# A nanobody against a Kutzneria toxin deaminase

The target is the nucleic acid/nucleotide deaminase of a polymorphic toxin system from Kutzneria, possibly a single domain of it.

Target sequence: MSTSEPSRPPWARDAVWAAEVGKEIDPATTDPRTHVTTGIVFDDDGFRFDELVISGEHSEWFVKADAYLREHLTSPAVRKPRLTAVPVASHVEVQLAMLMREFNIKHLTVVINHDSICSGFLSCPRAVAAILPRGSALTVWTRGAGLPSVLEGRRR

Starting nanobody, numbered sequentially along the chain: EVQLVESGGGLVQPGGSLRLSCTTSTSVSSIIVMGWYRQAPGKQRELVASIFKRGKTVYADSMKGRFTISRDNARNTVFLEMNNLTTEDTAVYYCNAYLQVGRYSSEFYWGQGTQVTVSS

Co-folded model of the target and the binder:
Amino acid sequence: MSTSEPSRPPWARDAVWAAEVGKEIDPATTDPRTHVTTGIVFDDDGFRFDELVISGEHSEWFVKADAYLREHLTSPAVRKPRLTAVPVASHVEVQLAMLMREFNIKHLTVVINHDSICSGFLSCPRAVAAILPRGSALTVWTRGAGLPSVLEGRRR
Amino acid sequence: EVQLVESGGGLVQPGGSLRLSCTTSTSVSSIIVMGWYRQAPGKQRELVASIFKRGKTVYADSMKGRFTISRDNARNTVFLEMNNLTTEDTAVYYCNAYLQVGRYSSEFYWGQGTQVTVSS
């Protein structure tokens, strides 16, 4: 996609568009000790943010997400882990959800350089659902995906 | 070290206008989003308006229509035009910047604040 062309509206974004956008992102390293996920973010008006979100524990969004999730996403049926941080808080999807919440943004689309969305008990979909209010959502294109994942907010 | 310098606060009568300025010591090319928060006595600091690197603006709902955020990239300066001011707008206004400080890290920086007082 040329820098002289406006970004596509959300309904026109498909796997071809996502693959082209993904070419602008440095490939994720294969070294699991230094692996970092990055992304390019778009709004519904075609506006492209610069690269805003990086995985890891070095951003203020990680700190905000960790604090929020510790306070609001617990299970009484599961023994509370002795963690210094909630692991999912370091993920691009979760940090971007905190940014959306801070600035009251209802929907964003992100293209990331990783081939999957995290799963498990404290998955990115569960964390994003806890952070974003109902009616808000984050659309995520992973590397090589034919379809996006839509992570919907469920916070009252 | 990034420094943010606010100016333009002061005393104004209800219905009046003010223009706040915030100048950064660094290139705006590093700044992901800049904006204004405010804190009235006894209240929590709240978002007023923000402008993202590529020009998208965001306003708190209560500020829409009265306040306008803008940016002069050549001067590394962000402005807040405040119109139809009321006593409820009395607060310390803080400039804020969120910028990438390394490939994998970002930080918020805050100015020292400028007082806006709306009073007869």

All structures and changes in binding described here are computed, and none has been measured.

## CDR3 and the target's E60–W61 patch

The first trial combines I31F and F108S, and the variant's predicted binding parallels that of the starting design, our reference. Binder position 31, in CDR1, makes no lasting contact with either side chain. In CDR3, F108 lies against target E60 and W61, and serine trades that packing for a hydrogen bond to E60. Binder R54 also picks up a salt bridge to target D50. These changes may offset one another, and neither mutation is kept.

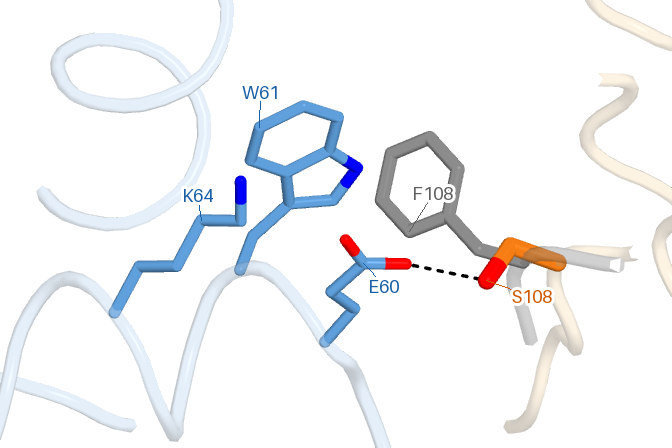
F108S beside target E60, W61 and K64, with the old side chain gray, the new one orange and target residues blue. Each close-up shows one of several predicted models, with close polar atoms joined by dashes; the description keeps to bonds found in a majority of the models.

With S106D, predicted affinity for the target rises. The CDR3 serine has no steady partner, whereas aspartate rests against target S59 and E60 and hydrogen bonds to the E60 backbone. The salt bridge from binder R54 to target D50 appears here too. An acid next to a glutamate looks unpromising, but a carboxylate is a good acceptor for a backbone amide, which probably outweighs the repulsion. This variant becomes the reference.

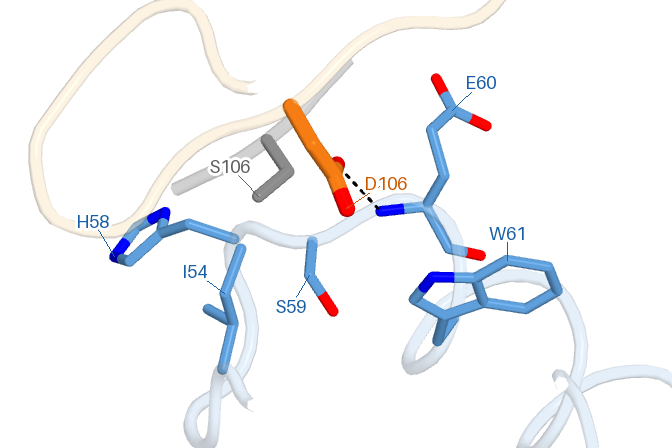
S106D with target I54, H58, S59, E60 and W61.

## Aromatic contacts and the CDR3 loop

Once F52Y is introduced, the nanobody is predicted to be a far weaker binder. In the reference, F52 of CDR2 sits against a hydrophobic cluster of target F49, F103 and I105. The tyrosine variant cannot be placed reliably on the target. My reading is that the site fits phenylalanine closely, with no room or polar partner for a hydroxyl. F52 stays.

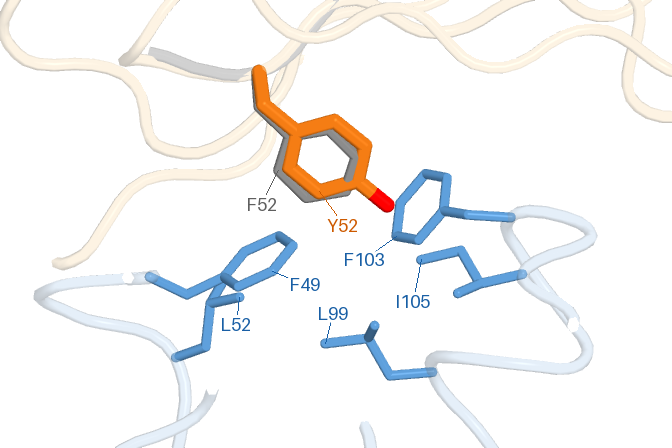
F52Y laid onto the reference pose, with target F49, L52, L99, F103 and I105.

When S105T is made, the modelled interaction is about the same as in the reference. Both serine and threonine at this CDR3 position only graze target H58, so the extra methyl seems to have little to act on. Binder D106 now has its charge close to that of target E60, at no evident net cost. The mutation is not carried forward.

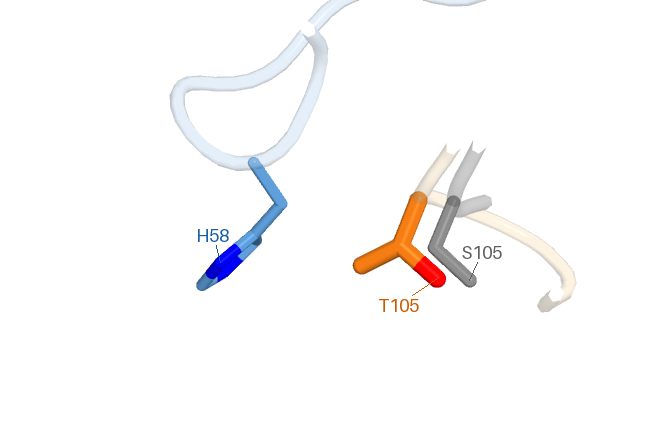
S105T next to target H58.

Upon Y98P, the complex is expected to form much less readily. Y98, in CDR3, both packs against target W61 and hydrogen bonds to it, and the proline variant has no dependable bound arrangement. Proline lacks the aromatic ring and the hydroxyl, and it also constrains the backbone, so it may disturb the whole loop. The reference is unchanged.

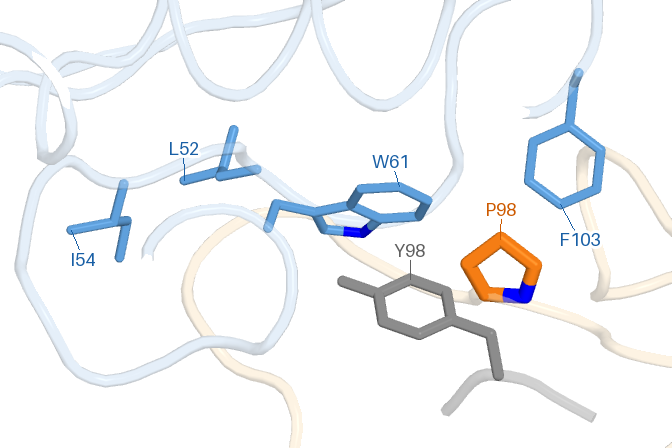
Y98P with target L52, I54, W61 and F103.

The variant carrying both G102S and E107Y outperforms the reference in predicted binding. The contacts do not explain why. Binder position 102 has no steady partner before or after, position 107 only brushes target E60 in both forms, and framework Y37 actually loses its packing on target E102. Serine might stiffen CDR3, or removing a glutamate might ease repulsion near target E60, but neither mutation is tried alone. Both enter the new reference.

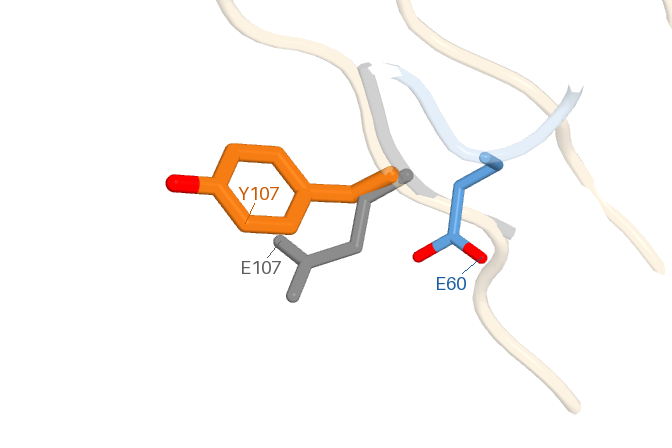
E107Y beside target E60.

With F52M and F108D together, computed affinity falls sharply. The reference has binder F52 on target F49, F103 and I105, and binder F108 on target E60, W61 and K64. The variant yields no trustworthy pose. Methionine gives up a flat ring in the hydrophobic cluster, while aspartate brings another negative charge toward E60. Either could be responsible, and both are dropped.

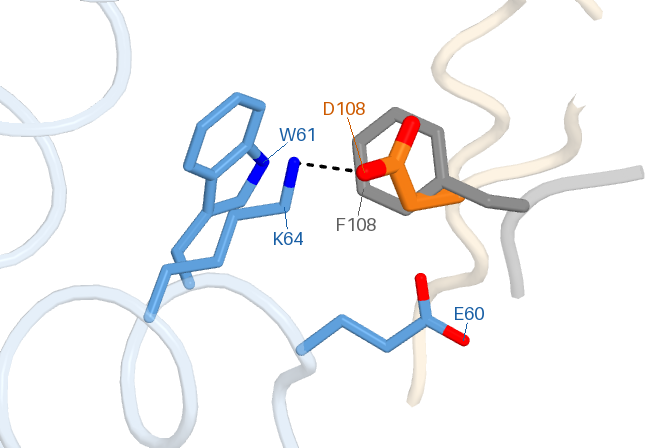
F108D with target E60, W61 and K64.

## Binder position 50 and target F103

Once S50M is introduced, the design becomes a much weaker binder in the prediction. The CDR2 serine packs against target F103, and so does the methionine. Around it, however, binder V58 gains contact with target N104 and binder K56 loses its packing on target F47. I suspect the longer side chain does not fit and nudges CDR2 out of position, even though its chemistry suits a phenyl ring. Serine is retained.

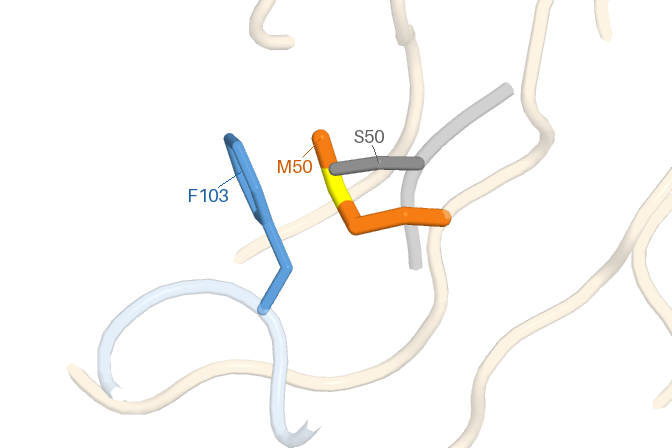
S50M against target F103.

When S50E is made, the predicted interaction is severely undermined. The serine's contact with target F103 gives way to a complex that cannot be modelled with confidence. Glutamate adds bulk, as methionine does, and would also press a charge against a nonpolar ring. Together the two trials suggest that this position needs to stay small, and the reference stands.

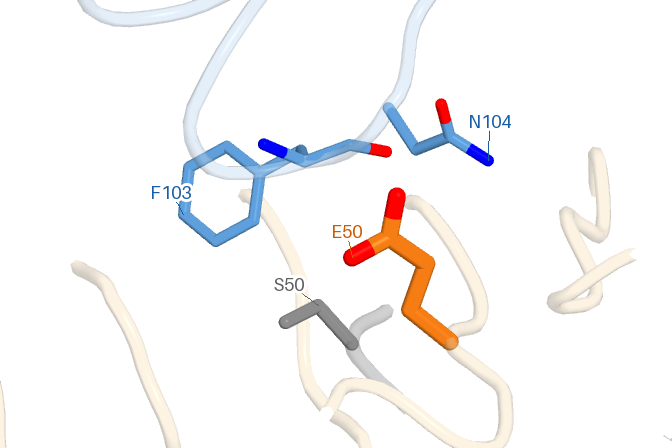
S50E with target F103 and N104.

## Polar contacts of CDR2 and CDR3

Upon D106A, the complex is predicted to form far less readily. Binder D106 rests on target S59 and E60 and bonds to the E60 backbone, while the alanine variant has no well-defined pose. A methyl group cannot make that hydrogen bond, which supports the idea that the aspartate anchors this part of CDR3. D106 stays.

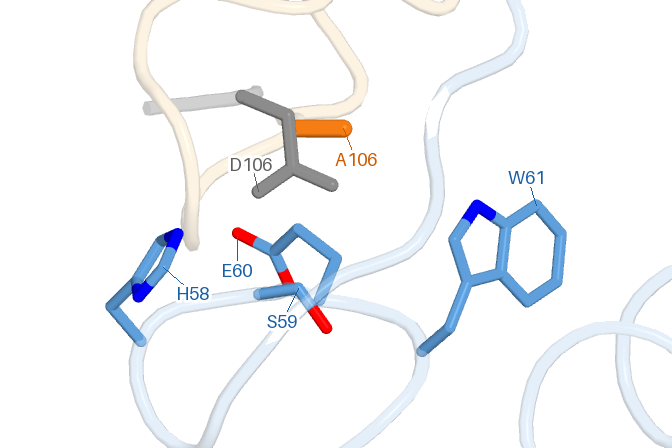
D106A laid onto the reference pose, with target H58, S59, E60 and W61.

The variant with K53R and R54G underperforms the reference in computed binding. Here binder K53 forms a salt bridge with target E51, while binder R54 packs on target F47 and D50 and pairs with the D50 charge. After the mutations, R53 takes over the bridge to D50, leaving E51 without its partner, and G54 hardly reaches F47. Binder V58 gains contact with target N104. Less packing and less positive charge against an acidic loop plausibly explain the loss, though the mutations are not separated. Neither is kept.

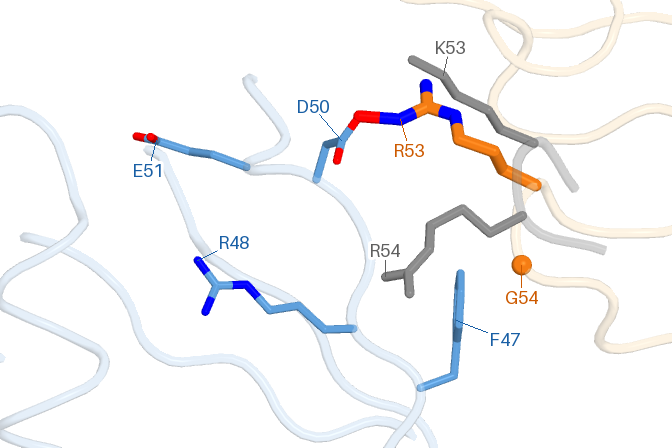
K53R and R54G with target F47, R48, D50 and E51.

With D106E, predicted affinity drops steeply. Glutamate still touches target S59, but it loses the aspartate's packing on target E60 and the hydrogen bond to that backbone. The charge is the same, so geometry is the likely issue: an extra methylene would carry the carboxylate past its partner. Aspartate remains in the reference.

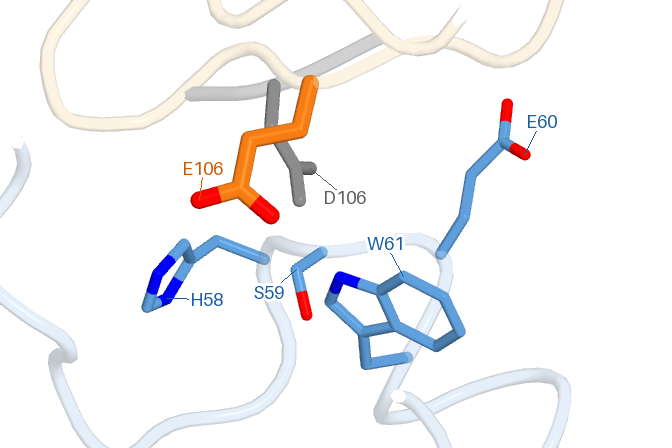
D106E with target H58, S59, E60 and W61.

Once Y98F is introduced, the nanobody is expected to bind far more weakly. Phenylalanine keeps the packing on target W61 and adds target L99, but the hydrogen bond to W61 is gone. The rest of the interface shifts as well. Binder Q100 gains contact with target E51 and a hydrogen bond to the L52 backbone, and binder V58 meets target N104. Meanwhile binder K56 loses its packing on target D43 and F47, and binder D106 its packing on target E60. The hydroxyl appears to hold the binder in register in a way the new contacts cannot replace, so Y98 stays.

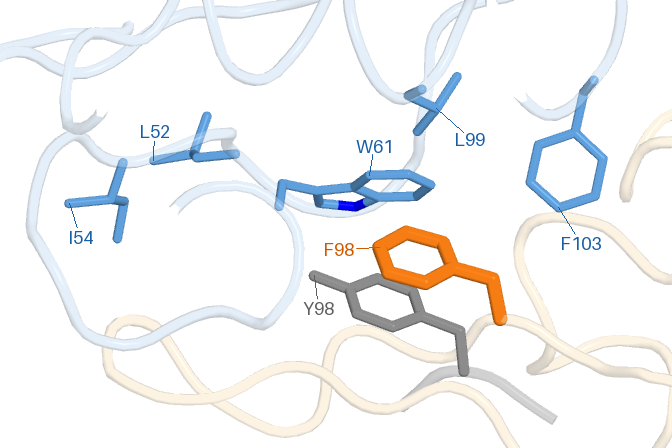
Y98F with target L52, I54, W61, L99 and F103.

## Around the CDR2 and CDR3 contact patches

When S50R and F108L are made together, the modelled interaction is badly undermined. Binder S50 normally meets target F103, and binder F108 meets target E60, W61 and K64, but this variant has no convincing placement. Arginine is a natural suspect, given the other large residues tried at position 50. Leucine's contribution cannot be separated out, however, and both mutations are discarded.

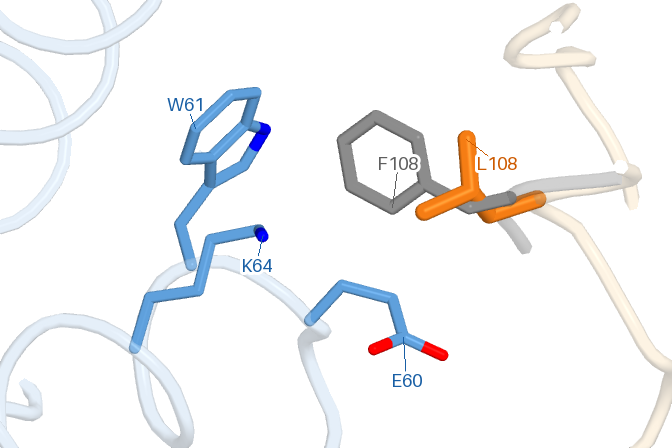
F108L laid onto the reference pose, with target E60, W61 and K64.

Upon R103K, the complex is computed to form less readily. The CDR3 arginine lightly touches target T29, T38 and H58. Lysine packs on target I54 instead, and binder Y37 regains its packing on target E102. These contacts do not readily account for the loss, although arginine's broad guanidinium may suit those polar neighbours better than lysine's amine. R103 is retained.

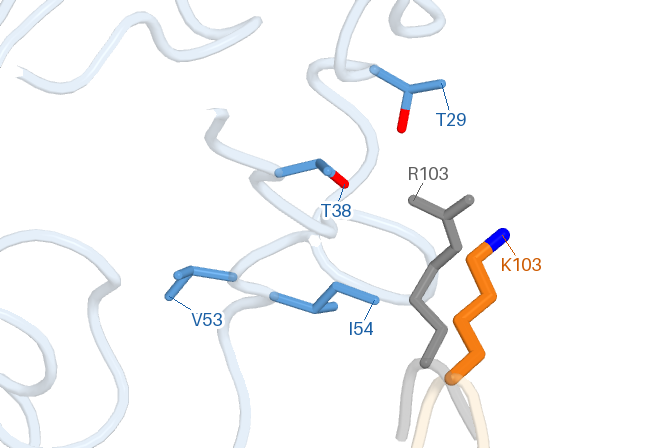
R103K with target T29, T38, V53 and I54.

The V58Y variant outperforms the reference in predicted binding. In the reference, this CDR2 valine only skims target F103 and I105. Tyrosine reaches far enough to pack on target F49 and I105, which binder F52 also contacts. The gain probably comes from covering more of that hydrophobic cluster, from a position with room for a ring. The mutation is kept.

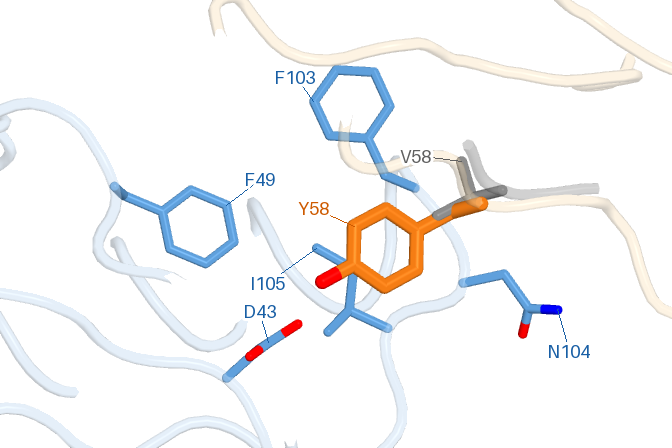
V58Y with target D43, F49, F103, N104 and I105.

## What the target asks of a binder

The best design overall carries V58Y, G102S, S106D and E107Y. It is predicted to bind far better than the starting nanobody, and its interface is modelled with confidence.

Final sequence: EVQLVESGGGLVQPGGSLRLSCTTSTSVSSIIVMGWYRQAPGKQRELVASIFKRGKTYYADSMKGRFTISRDNARNTVFLEMNNLTTEDTAVYYCNAYLQVSRYSDYFYWGQGTQVTVSS

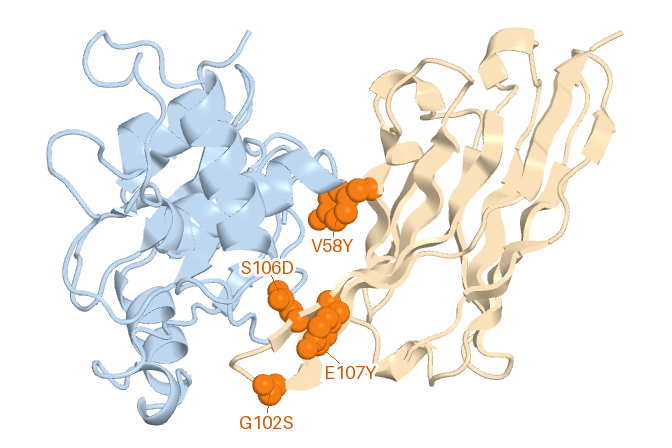
The whole final complex, with the target pale blue, the binder pale orange and side chains that differ from the start as orange spheres.

The predictions favor aromatic cover over the target's F49, F103 and I105, with phenylalanine at binder position 52, tyrosine at 58 and a small serine at 50. Binder V33 and L47 also pack on target F103, though neither is varied. Alongside this cluster, the models favor basic CDR2 side chains facing the target's acidic loop. In the final complex, binder K53 pairs with target D50, binder K56 pairs with target D43 and D45, and binder R54 lies on target F47 and R48.

In CDR3, the predictions favor precisely placed hydrogen bonds, from tyrosine at 98 to target W61 and from aspartate at 106 to the target's E60 backbone. They prefer arginine to lysine at 103, and support S102 and Y107 as a pair. Position 105 accepts serine or threonine. F108 packs on target E60, W61 and K64, but may be replaceable, since serine is tolerated there alongside I31F.

The predictions argue against bulk or charge at binder position 50, an added hydroxyl at 52, losing the hydroxyl at 98, and trimming or lengthening the aspartate at 106. At 52, 98 and 106, even a conservative substitution carries a large predicted cost.